Biochemist: What is the target?

Structural biologist: An RHS Repeat family protein from Enterobacteriaceae, possibly a single domain of it. The site consists of beta strands and adjoining loops. All structures and binding outcomes here are computed, not measured.

Biochemist: The target sequence is: MSTESAGVIITDSLNRREVLYTEGEGGLKRVVKKEHADGSITRSEYDEAGRLKAQTDAAGRRTEYSLHMASGAVTAVTGPDGRTVRYGYNSQRQVTSVTYPDGLRSSRGV

Our starting 94-residue minibinder is: SNPNSLTLNFGGMTRTFRFMLSPDEEDEEEREQLFRLAADEIIGMARRLARAGQRDVLRQLADSVERTIREARVSESLKRHFREALNFVRSLLQ

Folding the sequences together gives this model.
Amino acid sequence: MSTESAGVIITDSLNRREVLYTEGEGGLKRVVKKEHADGSITRSEYDEAGRLKAQTDAAGRRTEYSLHMASGAVTAVTGPDGRTVRYGYNSQRQVTSVTYPDGLRSSRGV
Amino acid sequence: SNPNSLTLNFGGMTRTFRFMLSPDEEDEEEREQLFRLAADEIIGMARRLARAGQRDVLRQLADSVERTIREARVSESLKRHFREALNFVRSLLQ
Repeated sequence: MSTESAGVIITDSLNRREVLYTEGEGGLKRVVKKEHADGSITRSEYDEAGRLKAQTDAAGRRTEYSLHMASGAVTAVTGPDGRTVRYGYNSQRQVTSVTYPDGLRSSRGV
Repeated sequence: SNPNSLTLNFGGMTRTFRFMLSPDEEDEEEREQLFRLAADEIIGMARRLARAGQRDVLRQLADSVERTIREARVSESLKRHFREALNFVRSLLQ
């Protein structure tokens, strides 16, 4: 039984609307469903610490997030085709590199 | 200005976040959590813009978040989440 409710509504200047449906209490509220302006739905899964682990769109395509164990920062995003974009961070939690699936790397993020 | 909404301007568009708090009680912890979720959305927008190579729009997003932090009539505790998001956006631009 779902306890989700509309927590954040995002409206742009063209009156297109997105809704973030939230769940949880006691200091760990999280988005479990996002309704996009075209009516499509993204659903979200979380680890035991409440950090985003995966998102699944209306077509069942799942995107996975790898998280740094200590900080919770997103270190990789893996698309439905299994291809992964990876993020490197400095000690101040700033992105210093982005590595794309073909091995192409960008360090312009710092 | 409305303490239960925030507005960003970037990419030639306005985006307004409206926070839906319980009408039966106003919980500062709930408000802070909704602010955190909005900051997470900003981080997601930044990742998508960076992946798409839209650096000019990403810069506009950073500027808008900074302006929002400066002008918002909320506690510094609530602004912390947006400052963290701003730092992330700026890291993608460096």

How do they meet?

Structural biologist: The binder's second strand pairs with target residues Gly7 to Ser13. Its first helix lies against the target's Lys29 and Val31, and its third reaches Val95.

Biochemist: What happens with p.Gln33Ser and p.Leu34Glu in that first helix?

Structural biologist: Predicted affinity increases, making this mutant the template. Ser33 hydrogen-bonds to the target backbone at Gly26 instead of Gly27. Glu34 trades leucine's packing for a salt bridge with target Lys29. Either mutation could be responsible.

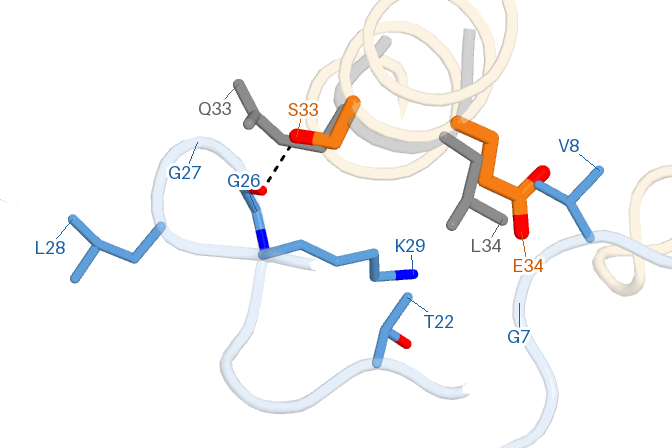
p.Gln33Ser and p.Leu34Glu near target Gly26, Gly27 and Lys29, with old side chains gray, new ones orange and target residues blue. In every panel, a dashed line is a polar contact in that particular model; the text counts only contacts that most of the models share.

Biochemist: And p.Glu29Arg with p.Glu41Asp, in the same helix?

Structural biologist: The predicted effect is negative. Arg29 loses glutamate's hydrogen bond to the backbone of target Gly27. Asp41 keeps the salt bridge to target Lys34 but sits near target Glu18, which may repel it.

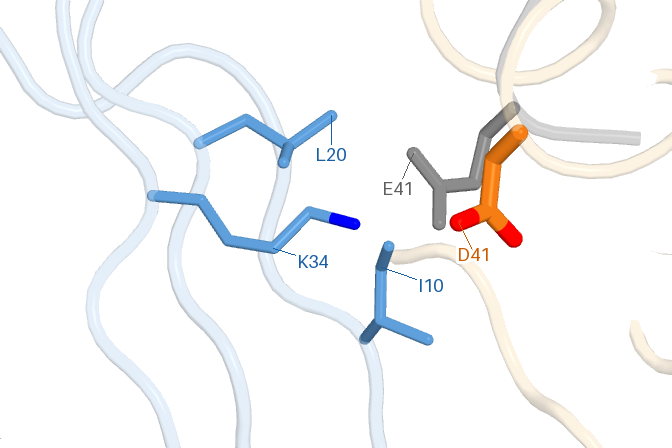
p.Glu41Asp beside target Ile10, Leu20 and Lys34.

Biochemist: What about p.Met20Arg, on the pairing strand?

Structural biologist: It is predicted to be tolerated, without displacing the template. Methionine packs against target Ala6, Gly7 and Ile9 and forms a backbone hydrogen bond with Gly7. Arginine gives these up and approaches the positive Lys29, so the contacts don't explain the tolerance.

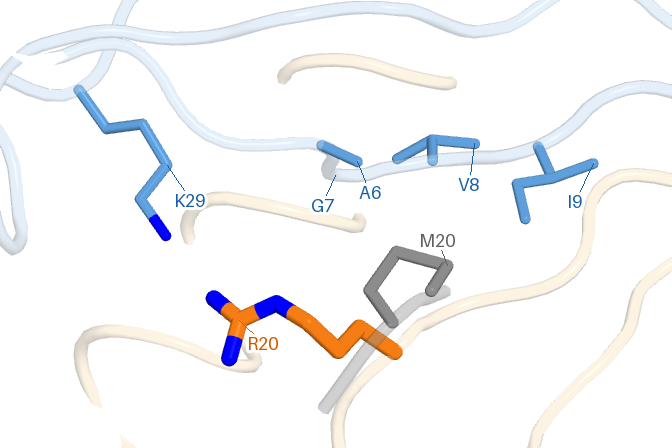
p.Met20Arg with target Ala6 to Ile9 and Lys29.

Biochemist: Suppose we combine p.Met20Phe with p.Arg51Lys in the first helix?

Structural biologist: Predicted affinity decreases sharply. Phe20 retains methionine's contacts, but Lys51 only grazes target Tyr100, whereas arginine rests on Val85, Tyr100 and Pro101. That lost packing may matter, though neither mutation is isolated.

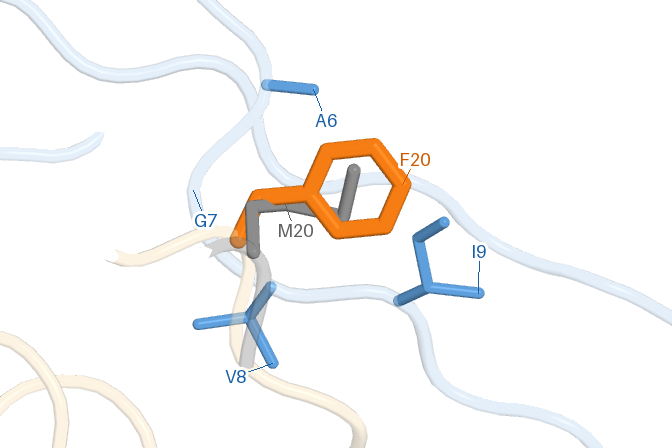
p.Met20Phe beside target Ala6 to Ile9.

Biochemist: How does p.Glu41Tyr fare with p.Val57Ala in the second helix?

Structural biologist: The pair is predicted to be very damaging. Tyr41 hydrogen-bonds to target Glu18 but forfeits the Lys34 salt bridge. Neither residue at binder position 57 touches the target consistently.

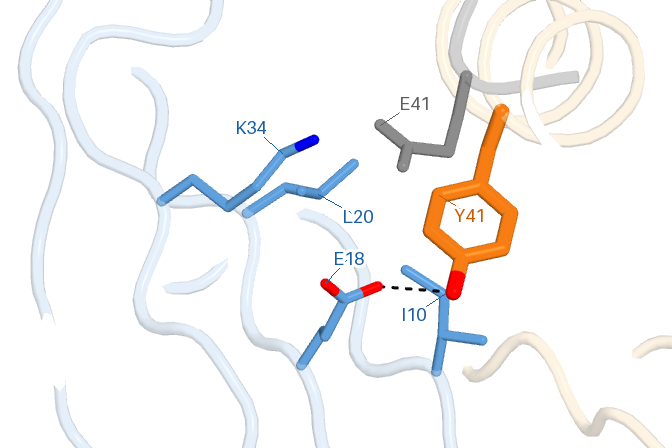
p.Glu41Tyr among target Ile10, Glu18, Leu20 and Lys34.

Biochemist: What does p.Leu37Ile do in the first helix?

Structural biologist: It is predicted to be advantageous and joins the template. Both side chains contact target Lys29 and Val31. Isoleucine branches closer to the backbone and may fit better, but the contacts alone don't show why.

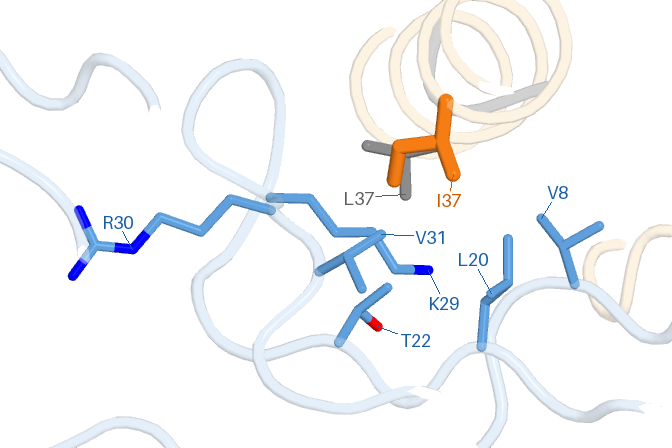
p.Leu37Ile near target Lys29 and Val31.

Biochemist: And p.Arg51Phe?

Structural biologist: The predicted effect is neutral, so arginine stays. The ring keeps contact with target Val85 and Tyr100, losing Pro101 but removing a positive charge near Arg83. Packing here apparently needs no charge.

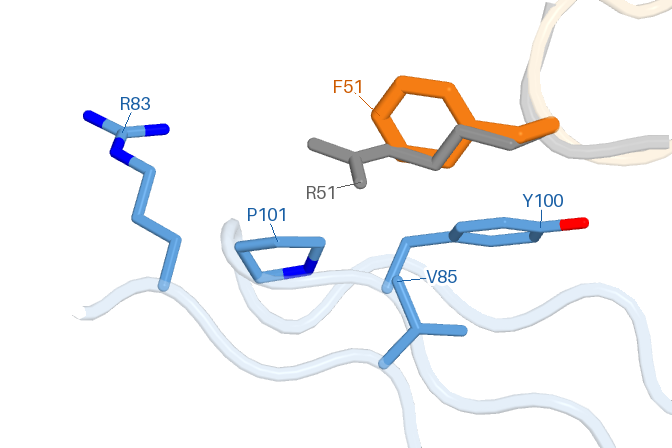
p.Arg51Phe with target Arg83, Val85, Tyr100 and Pro101.

Biochemist: What of p.Glu29Tyr with p.Ser91Asp in the third helix?

Structural biologist: The predicted effect is strongly negative. Tyr29 leaves target Gly26 and merely brushes Gly27 and Leu28. Asp91 loses serine's contact with target Val95, perhaps because a carboxylate suits that nonpolar surface poorly.

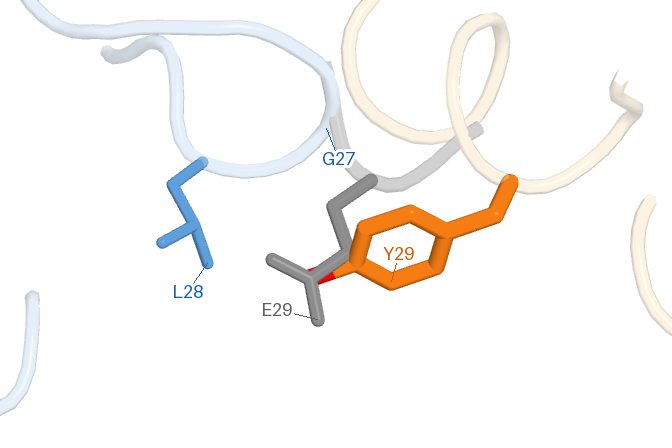
p.Glu29Tyr near target Gly27 and Leu28, with the old binder overlaid on the new pose.

Biochemist: And p.Glu29Phe together with p.Glu41Lys?

Structural biologist: Predicted affinity decreases steeply. Phe29 shifts from target Gly26 to Gly27, and Lys41 forms a salt bridge with target Glu18 instead of Lys34. The bridge from binder Glu34 to target Lys29 also disappears. The new pairing seemingly fails to compensate.

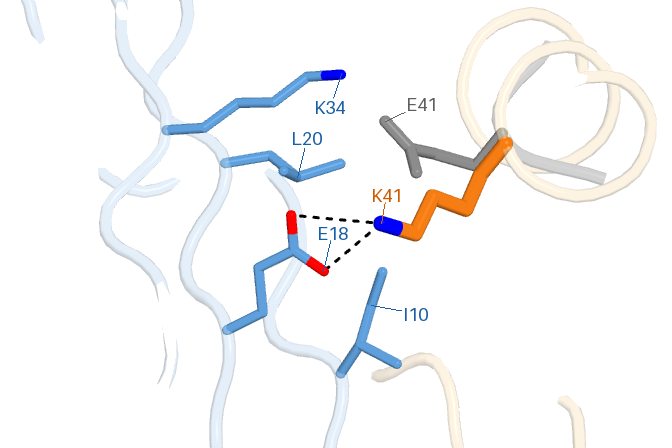
p.Glu41Lys among target Ile10, Glu18, Leu20 and Lys34.

Biochemist: How about p.Met20Phe with p.Ile37Tyr?

Structural biologist: This mutant is predicted to be severely damaging. Phe20 spreads over more of the target, including Val19 and Tyr21, while Tyr37 leaves Lys29 for Thr22 and Arg30. The binder shifts, possibly to accommodate the rings, so extra contact need not mean improvement.

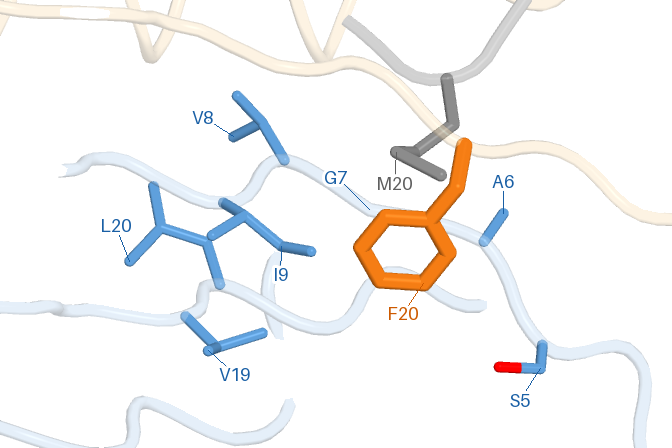
p.Met20Phe with target Ser5 to Ile9, Val19 and Leu20.

Biochemist: What follows from p.Phe19Tyr on the pairing strand, plus p.Ile37Val?

Structural biologist: A large decrease in predicted affinity. Tyr19 still lies against target Val8. The shorter Val37 keeps target Val31 and gains Val8 but loses Lys29, as does binder Glu34. The added hydroxyl or the smaller side chain could be costly.

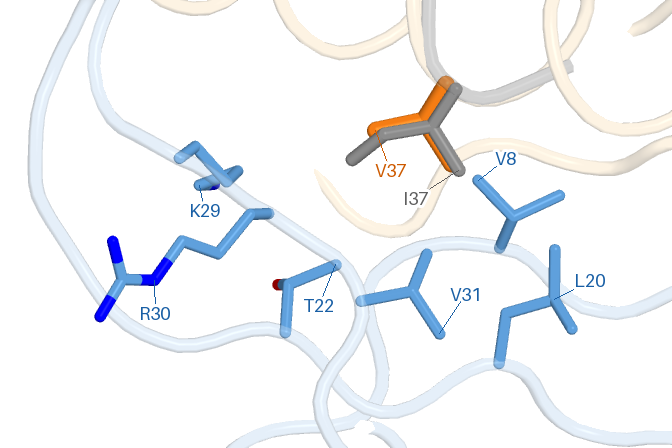
p.Ile37Val near target Val8, Lys29 and Val31.

Biochemist: And p.Glu41Tyr alone?

Structural biologist: Its predicted effect is negative. Tyrosine touches target Ile10, Glu18 and Leu20 and hydrogen-bonds to Glu18, but again the Lys34 salt bridge goes. This suggests glutamate's charge pairing is worth more than the added packing.

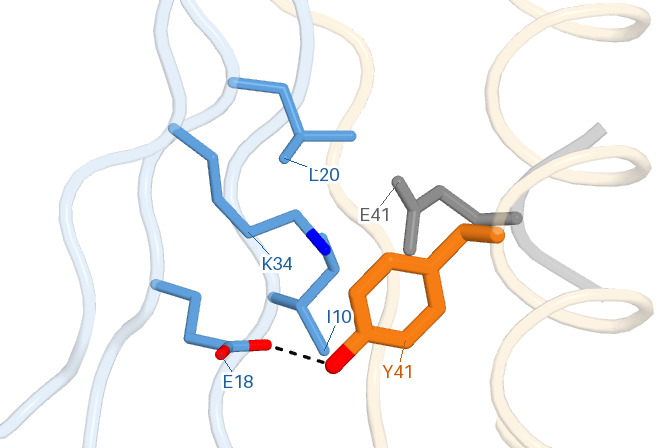
p.Glu41Tyr beside target Ile10, Glu18, Leu20 and Lys34.

Biochemist: What about p.Leu21Pro, in a loop, with p.Glu34Leu?

Structural biologist: Predicted affinity is essentially unchanged, and the template stands. Pro21 loses leucine's marginal contact with target Lys29. Leu34 touches target Gly7, giving up Val8 and the Lys29 salt bridge, so that bridge looks dispensable.

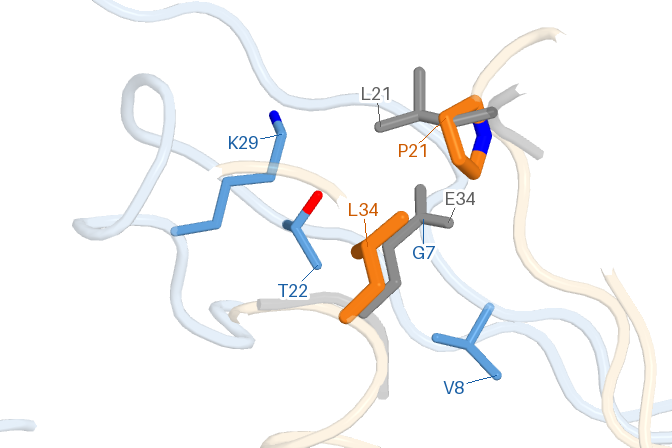
p.Glu34Leu and p.Leu21Pro near target Gly7, Val8 and Lys29.

Biochemist: And p.Met13Leu with p.Arg18Gln, both on the pairing strand?

Structural biologist: They are predicted to be tolerated, with no gain, and are not kept. Leu13 retains target Leu14 but loses Asp12. Gln18 preserves the hydrogen bonding to target Ile9, which involves only backbone atoms.

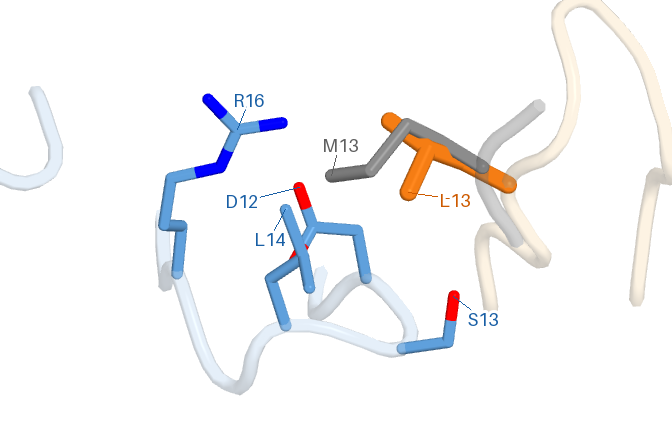
p.Met13Leu beside target Asp12, Ser13, Leu14 and Arg16.

Biochemist: What if p.Glu34Leu accompanies p.Ala50Leu in the first helix?

Structural biologist: The predicted effect is positive, and both enter the template. Leu34 replaces the salt bridge with packing across target Gly7, Val8 and Lys29. Position 50 exchanges a backbone hydrogen bond to target Tyr100 for hydrophobic contact with Val98. That may help, although p.Ala50Leu never appears alone.

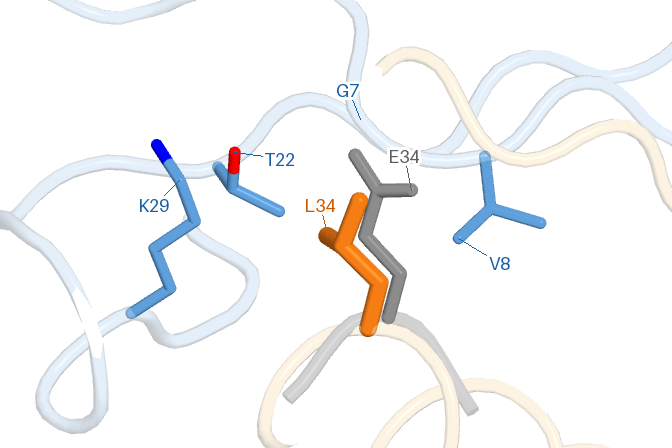
p.Glu34Leu against target Gly7, Val8 and Lys29.

Biochemist: And p.Glu29Asp?

Structural biologist: Predicted affinity holds steady, so glutamate remains. Both acids touch target Gly26, suggesting the shorter one suffices.

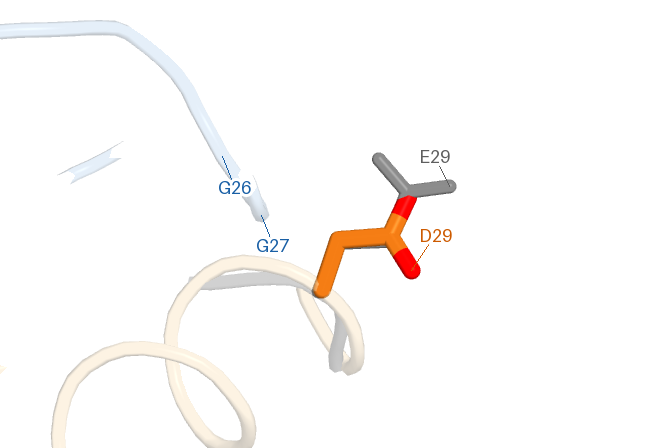
p.Glu29Asp beside target Gly26 and Gly27.

Biochemist: Which design is best overall?

Structural biologist: The template carrying p.Gln33Ser, p.Leu37Ile and p.Ala50Leu, with the original Leu34 restored. It is predicted to bind far better than the start, and its interface is modelled confidently.

Its sequence is: SNPNSLTLNFGGMTRTFRFMLSPDEEDEEERESLFRIAADEIIGMARRLLRAGQRDVLRQLADSVERTIREARVSESLKRHFREALNFVRSLLQ

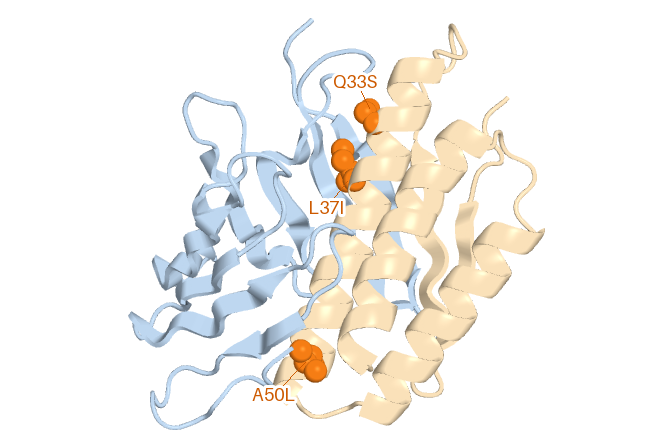
The final complex, with the target pale blue, the binder pale orange and side chains differing from the start as orange spheres.

Biochemist: So what does this target want from a binder?

Structural biologist: The predictions favor backbone pairing through binder residues 14, 16, 18 and 20, with Phe17 and Phe19 covering target Val8. Along the first helix, they favor isoleucine at 37 against target Val31, glutamate at 41 facing target Lys34, and arginine or phenylalanine at 51 on target Val85. Ser33 by the target's glycine loop, Leu34 on its Val8 and Leu50 on its Val98 belong to the best design, though their separate contributions are unresolved. Position 29 accepts either acid, and Phe88, Ser91 and Leu92 cover target Val95.

The clearest thing to avoid is tyrosine at 41. Other suspects fare badly only in pairs: Tyr19, Phe20, arginine or aromatics at 29, valine or tyrosine at 37, aspartate or lysine at 41, Lys51, Ala57 and Asp91.